The target was a bacterial four helix bundle protein.

Target sequence: MVWQKAHQFVLLVYRLTKMFPREEIYGLTVQFRRAAVSVAANIAEGFRKRGRADKLRFLNISQGSAEECRYYLILAKDLGYQTDPMAVALLDEVGRLLVAYAKGIARSTA

Starting minibinder: SRLPSQVFLEIVLLLKQLVHAVNNAGDVSPEYVDDVVDEIRDLTKEYASISDDPVFVELLFDRAEFLKELYEENAREAAEDAASGGGQ

Modelled complex:
Amino acid sequence: MVWQKAHQFVLLVYRLTKMFPREEIYGLTVQFRRAAVSVAANIAEGFRKRGRADKLRFLNISQGSAEECRYYLILAKDLGYQTDPMAVALLDEVGRLLVAYAKGIARSTA
Amino acid sequence: SRLPSQVFLEIVLLLKQLVHAVNNAGDVSPEYVDDVVDEIRDLTKEYASISDDPVFVELLFDRAEFLKELYEENAREAAEDAASGGGQ
């Protein structure tokens, strides 16, 4: 579930950043897209790991990337770029799912 | 008054320091971690007062507490490993 929502967020970021000024191609656009992909990629890495510590390491990276994405949405709005309320809503949902997943891993008795 | 983006960026950067501390708990003092967590909490309160972002405000508070708990667990394990492997 969380990976699927993160993937949806990535698709939305790619659509949103197409509307950014061309000057951002090597700036905010590429940074935001990299952070968004990192959210999904690190969820997948955490899922594939077998150890509790390894899973948490990748989930912590994913949460950090989600936090970066929230900053980029705020920055885009401050710069007057077109944003989408659905991007914020989807990122909020991914954030809540990541917290629940990481807490579940941390509390596991294995 | 600061912009919400400025405050949020500072929180993000401090969270990265806290993740580093979690991953390097044997090399990072608990006093440093306490200071970072306190600063994150203070900045998150500031962000909450100047923004309308209640879901992410909650996520940031939860994140700081969760990372502090992970640090404490990892620091305890590092201290136990050092004691059991203890040379001079």
């Amino acid at each position: 579930m969380v990976w699927q929502k993160a993937h949806q967020f990535v698709l939305l970021v790619y659509r949103l950043t197409k509307m950014f000024p061309r000057e951002e191609i090597y700036g905010l656009t590429v940074q935001f897209r990299r952070a968004a992909v990192s959210v999904a990629a690190n969820i997948a890495e955490g899922f594939r790991k077998r150890g509790r510590a390894d899973k948490l390491r990748f989930l912590n990276i994913s949460q950090g990337s989600a936090e970066e994405c929230r900053y980029y949405l705020i920055l885009a709005k401050d710069l007057g770029y077109q944003t989408d309320p659905m991007a914020v809503a989807l990122l909020d949902e991914v954030g809540r799912l990541l917290v629940a997943y990481a807490k579940g891993i941390a509390r596991s008795t294995a | 008054s600061r912009l919400p983006s400025q405050v949020f960026l500072e929180i993000v950067l401090l969270l990265k320091q806290l993740v580093h501390a979690v991953n390097n708990a044997g090399d990072v003092s608990p006093e440093y971690v306490d200071d970072v967590v306190d600063e994150i909490r203070d900045l998150t309160k500031e962000y909450a007062s100047i923004s309308d972002d209640p879901v992410f405000v909650e996520l940031l508070f939860d994140r700081a507490e969760f990372l502090k708990e992970l640090y404490e667990e990892n620091a305890r394990e590092a201290a136990e490993d050092a004691a059991s492997g203890g040379g001079q």

Every structure and binding change below was predicted by a model, not measured.

The first step made two swaps in the binder, F8Y and E73R. The variant was predicted to bind about as tightly as the start, which remained the current lead. On helix 1, Y8 kept the phenylalanine's contacts with target R70, Y71 and I74 and added a hydrogen bond to the backbone of target E67. On helix 3, R73 gained a hydrogen bond to the backbone of target A106, but replaced a salt bridge to target R52 with like charges side by side. Binder K16 also lost its salt bridge to target E68, so gains and losses may have cancelled.

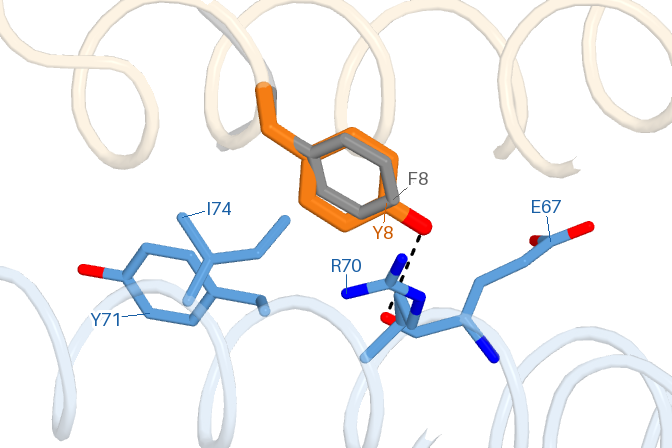
F8Y beside target E67, R70, Y71 and I74, with the old side chain in gray, the new one in orange and target residues in blue. These views use one predicted model apiece and draw its polar contacts as dashes; a bond that most other predictions lack is treated as absent in the text.

With K45R and D62E in place, the modelled binder engaged the target better, and this variant became the current lead. Position 45, on helix 2, had no lasting target contact as lysine or arginine. On helix 3, D62 had only grazed target K103, and the longer glutamate brushed both V99 and K103. Elsewhere, binder S5 gained contact with target L75 and a backbone hydrogen bond to target D78. Extra reach toward a lysine could suit an acidic side chain, but these small changes did not clearly explain the gain.

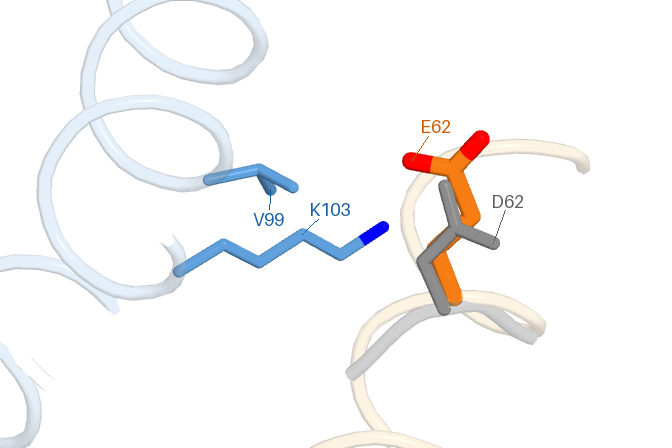
D62E with target V99 and K103.

Introduced into the current lead, P4S and V55S lowered the predicted affinity. Binder V55, on helix 3, had rested against target D92 and R96, whereas serine hardly reached D92. Position 4 gave up its faint contact with target I74 and D78, and neighbouring binder S5 came away from target Y71, I74 and L75. Packing thinned around both swaps, so either could have been responsible.

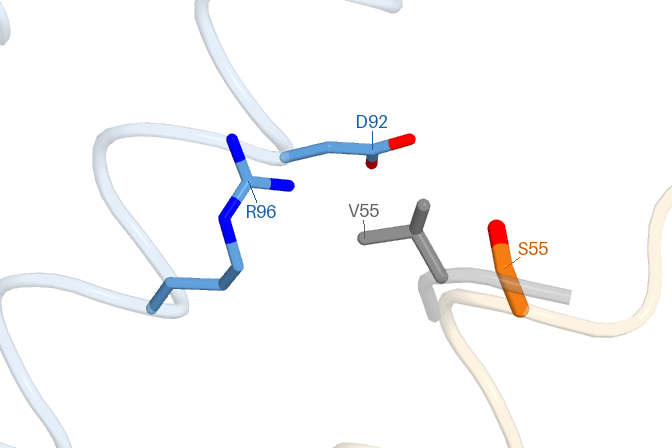
V55S with target D92 and R96.

The next pair, L3N and Y47A, was very harmful to predicted binding. Binder L3, in a loop, had only a glancing contact with target D78 to lose. Y47 had reached from helix 2 to cover target I74, which alanine could not do, and binder S5 again lost its packing on target Y71, I74 and L75. Uncovering the hydrophobic I74 was a plausible cost, though the tyrosine swap was not tested alone.

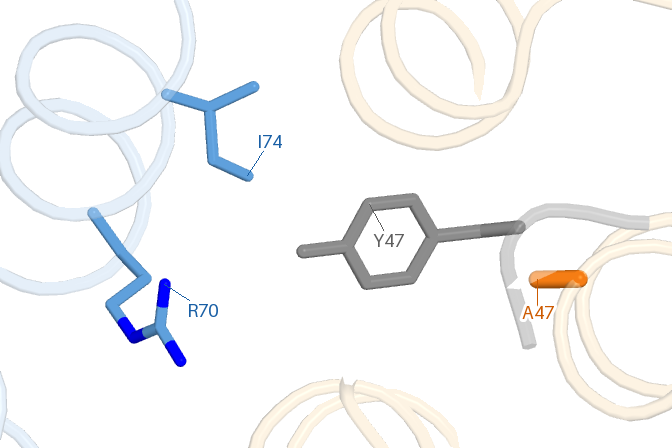
Y47A with target R70 and I74.

The D53V and L59A variant was expected to bind far less tightly than the current lead. Binder D53 had formed a salt bridge from its loop to target R70, while L59 on helix 3 lay across target G95, R96 and V99. The model could not place the variant reliably, leaving its contacts unknown. A glycine leaves room on a helix surface that leucine can fill, and alanine was probably too short for that job.

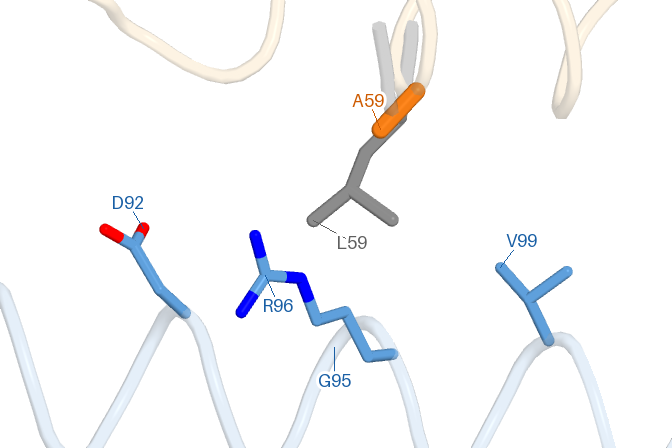
L59A, laid onto the earlier design's pose, with target D92, G95, R96 and V99.

With L15Y and D53E, the target was engaged far worse in the prediction. Both positions kept their partners: binder Y15 still lay against target E67, and E53 still paired with target R70. The losses came nearby, as binder V55 left target D92 and R96 and binder F56 left target E67. The larger side chains may have held their own contacts at the price of displacing the beginning of helix 3.

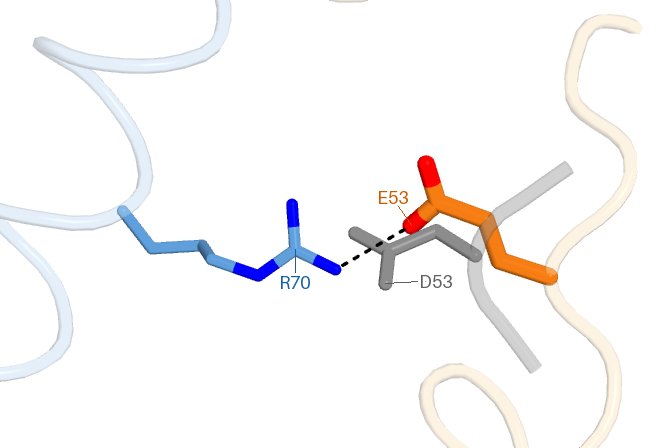
D53E with target R70.

Swapping in P4T and V12K severely compromised the computed affinity. Threonine kept the proline's light touch on target I74 and D78. Binder V12, on helix 1, had sat against target E67, but lysine only skimmed E67, E68 and Y71 and formed no salt bridge. Binder L15 also lost target E67, and S5 lost its backbone hydrogen bond to target D78. A positive charge looks attractive beside two glutamates, yet this spot seemed better suited to compact nonpolar packing.

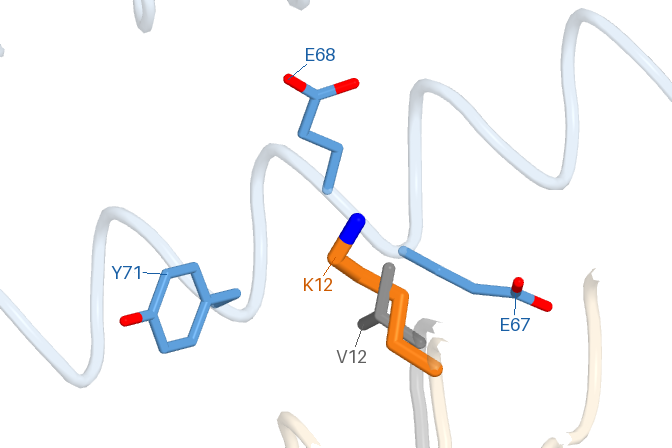
V12K with target E67, E68 and Y71.

Together, F8I and R63W did great harm to modelled binding. Binder R63, on helix 3, had hydrogen bonded to the side chain and backbone of target N60, leaned on target Q63 and formed a salt bridge with target E67. Tryptophan found packing against target Q63, V99 and A102 but replaced none of the polar links. Binder I8, meanwhile, held target Y71 and I74 while losing R70. The dismantled arginine network looked like the larger cost, although the pairing left that uncertain.

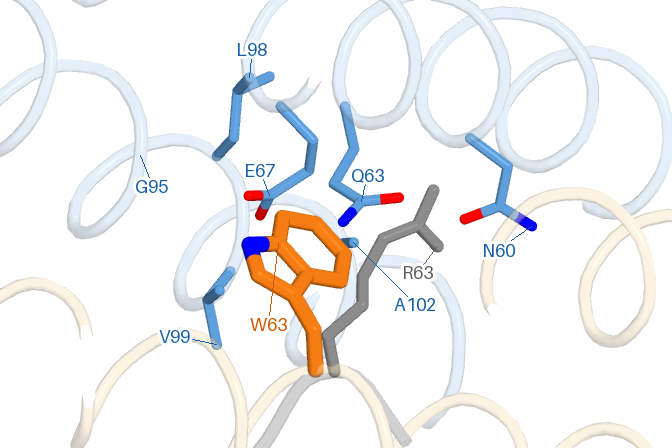
R63W with target N60, Q63, E67, G95, L98, V99 and A102.

Another step combined F8Y with L9F, and the predicted complex was much weaker than that of the current lead. Binder Y8 again hydrogen bonded to the backbone of target E67, and F9 met target Y71 as leucine had. However, binder V12 lost target E67, K16 lost its salt bridge to target E68, and V55 lost target R96. Adjacent aromatic rings may have crowded helix 1, but the V12 and K16 losses had also appeared in the neutral first step, so they could not fully explain the drop.

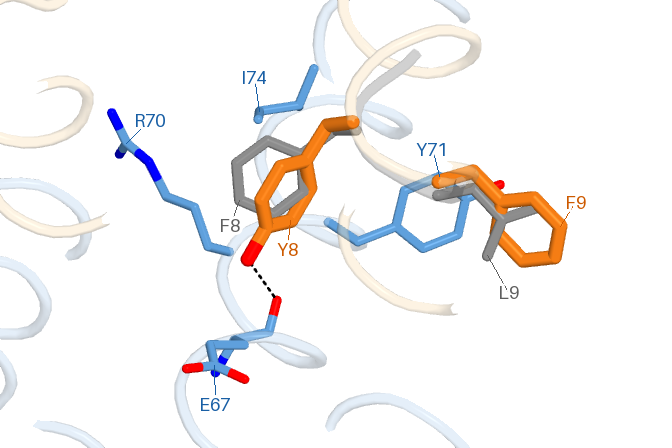
F8Y and L9F with target E67, R70, Y71 and I74.

Carrying F8M and D53S, the binder was predicted to engage the target better, and it became the current lead. M8 stayed on target Y71 and I74 while letting go of R70. S53 gave up the salt bridge to target R70, but also removed a negative charge from beside target D92. Binder R63 gained a hydrogen bond to target Q63, although V55 and F56 each lost some packing. A flexible methionine or reduced repulsion might have helped, and this step could not separate the two.

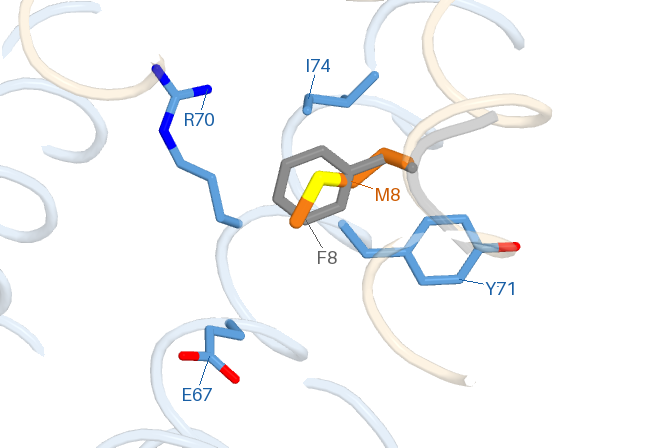
F8M with target E67, R70, Y71 and I74.

Introduced into this new lead, S5V and V12H sharply reduced the expected affinity. Binder S5 had nestled among target Y71, I74, L75 and D78, hydrogen bonding to D78 through both side chain and backbone, and V12 had rested on target E67. No trustworthy arrangement emerged for the variant. Chemically, valine lacks the serine's hydroxyl and histidine is larger and more polar than valine, so either swap could have unsettled helix 1.

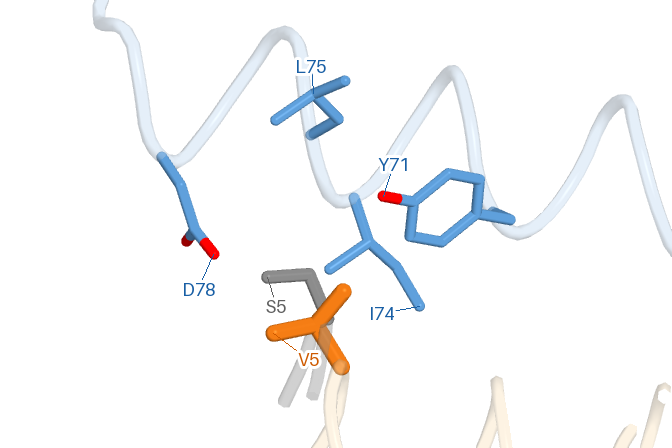
S5V with target Y71, I74, L75 and D78.

For predicted binding, M8W with R63Q was very damaging. Here too the model settled on no dependable complex, so only the old contacts offered clues. Glutamine at binder position 63 could not preserve the salt bridge to target E67, and tryptophan may have been too bulky for the methionine's place on target Y71 and I74. Both replacements of R63 had now fared badly, though each came with a swap at position 8.

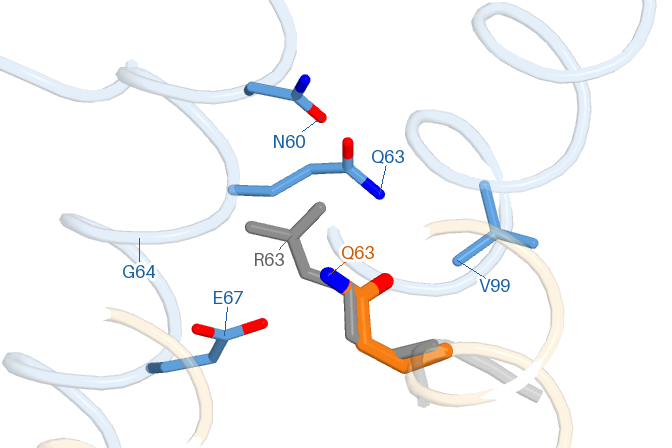
R63Q, laid onto the earlier design's pose, with target N60, Q63, G64, E67 and V99.

The variant with E69D and E73Y was computed to bind far less tightly than the current lead. Shortening binder E69 removed a marginal contact with target R107, and Y73 only brushed target R52, where glutamate had made a salt bridge. Helix 3 thus lost acidic contacts with target arginines, which may have loosened this end. The R52 bridge was unlikely to be the whole story, since E73R had broken it in the first step at no net cost.

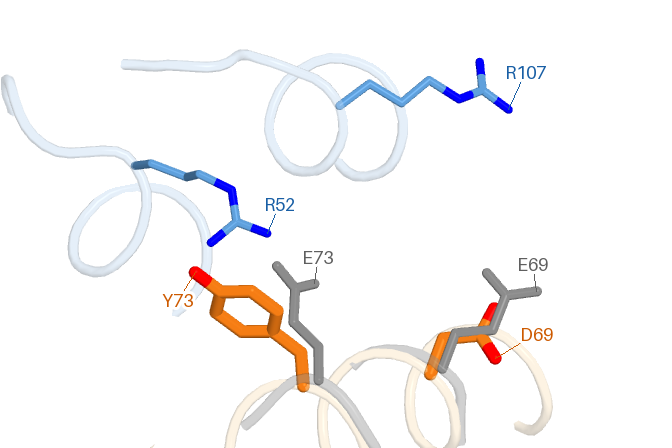
E73Y and E69D with target R52 and R107.

With M8F and E73S in place, predicted engagement of the target was far worse. The variant could not be positioned with confidence. Serine lacked the charge that had paired binder E73 with target R52, while phenylalanine returned a rigid ring to the position facing target Y71 and I74. Earlier leads had accommodated that ring, so the size of the drop was hard to attribute to either swap alone.

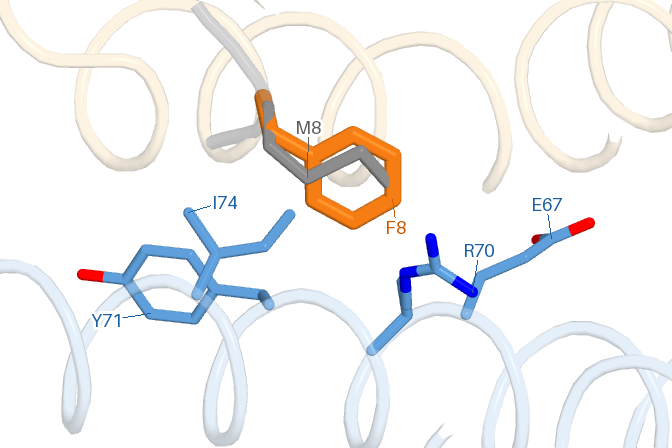
M8F with target E67, R70, Y71 and I74.

Putting L15V and F56K into the binder gave a much poorer modelled affinity. V15 still touched target E67. Binder F56, on helix 3, had lain against target R70, whereas lysine made only passing contact with target D92 and R96. Binder R63 also lost its hydrogen bond to the backbone of target N60. Trading an aromatic surface for a positive charge near the target's arginines probably suited this patch poorly.

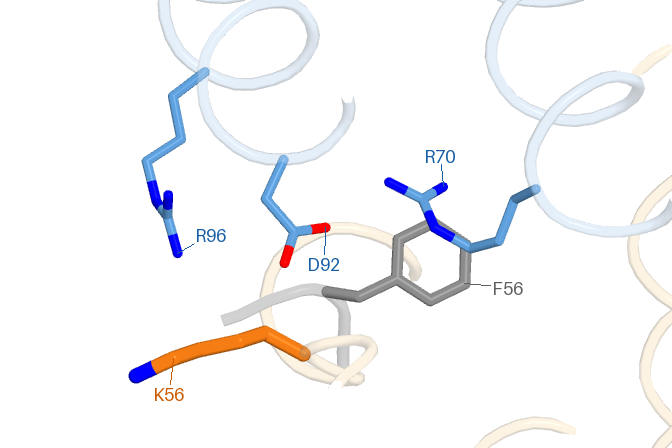
F56K with target R70, D92 and R96.

V12N and F66W were strongly detrimental to computed binding. Binder N12 kept contact with target E67 and even added a hydrogen bond to its backbone. On helix 3, F66 had covered target A102, K103 and A106, but tryptophan missed A102, and binder E73 lost its salt bridge to target R52. The bigger ring may have sat less snugly over the small alanines, and the new hydrogen bond did not rescue the pair.

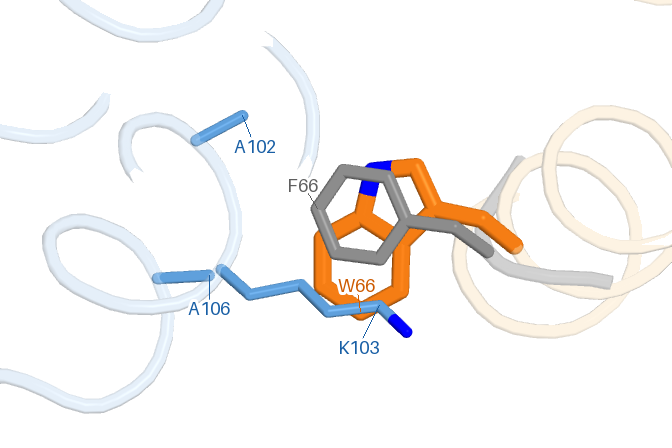
F66W with target A102, K103 and A106.

The S53D and F56W variant was predicted to bind more tightly and took over as the current lead. Where binder F56 had rested only on target R70, tryptophan spread across target A66, E67, R70, L91 and G95 and hydrogen bonded to D92. Its broad ring and NH group seemed well matched to this partly polar surface between target helices. D53 restored the salt bridge to target R70, along with the like charge near D92, and binder V55 regained target D92. The contacts pointed toward tryptophan, but both swaps may have contributed.

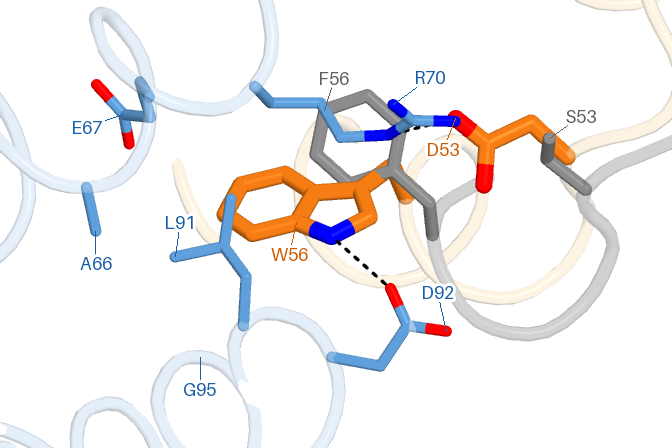
F56W and S53D with target A66, E67, R70, L91, D92 and G95.

With V12H and V55Y added, the modelled binder engaged the target far worse than the current lead did. Binder position 12 moved from target E67 to E68, and position 55 left target D92 and R96 for V88. Binder W56 picked up further contacts, but the salt bridges from K16 to target E68 and from D53 to target R70 disappeared. Rings in place of compact valines appeared to shift the binder on the target.

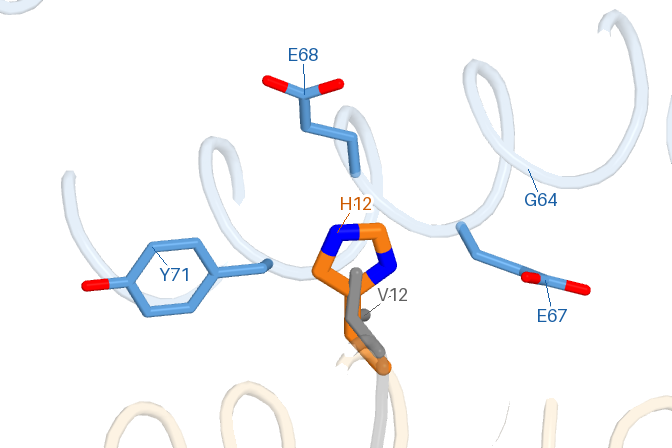
V12H with target G64, E67, E68 and Y71.

The best design overall was the lead produced by S53D and F56W, which had a confidently modelled interface and was predicted to bind far better than the start. It carried F8M, K45R, F56W and D62E, with position 53 back at its original aspartate.

Final sequence: SRLPSQVMLEIVLLLKQLVHAVNNAGDVSPEYVDDVVDEIRDLTREYASISDDPVWVELLFERAEFLKELYEENAREAAEDAASGGGQ

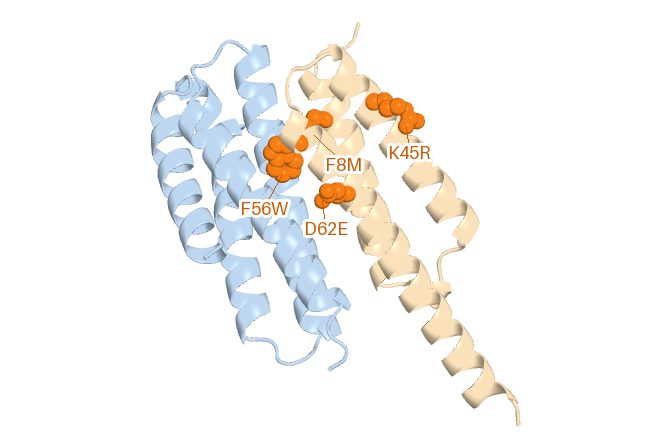
The whole final complex, with the target in pale blue, the binder in pale orange and side chains that differ from the start as orange spheres.

Because swaps came in pairs, the preferences of single positions remained inferences. On binder helix 1, the predictions favored a small hydrogen bonding serine at 5 for target D78, a flexible hydrophobic methionine at 8 for target Y71 and I74, and a compact valine at 12 against target E67. Binder L9, L15 and Y47 completed that packing. On helix 3, they favored a small nonpolar valine at 55, a broad tryptophan at 56, leucine at 59 over target G95, and phenylalanine at 66 over target A102 and A106.

Around this packing, the favored design kept arginine at 63 for its polar network with target N60, Q63 and E67. It also paired binder K16 with target E68, E62 with target K103, E73 with target R52 and D53 with target R70, although one lead managed with serine at 53. The predictions argued against trimming binder Y47 or L59, enlarging V12 or V55, putting lysine at 12 or 56, or replacing R63. They tended to favor added contact only where the surrounding packing and salt bridges survived.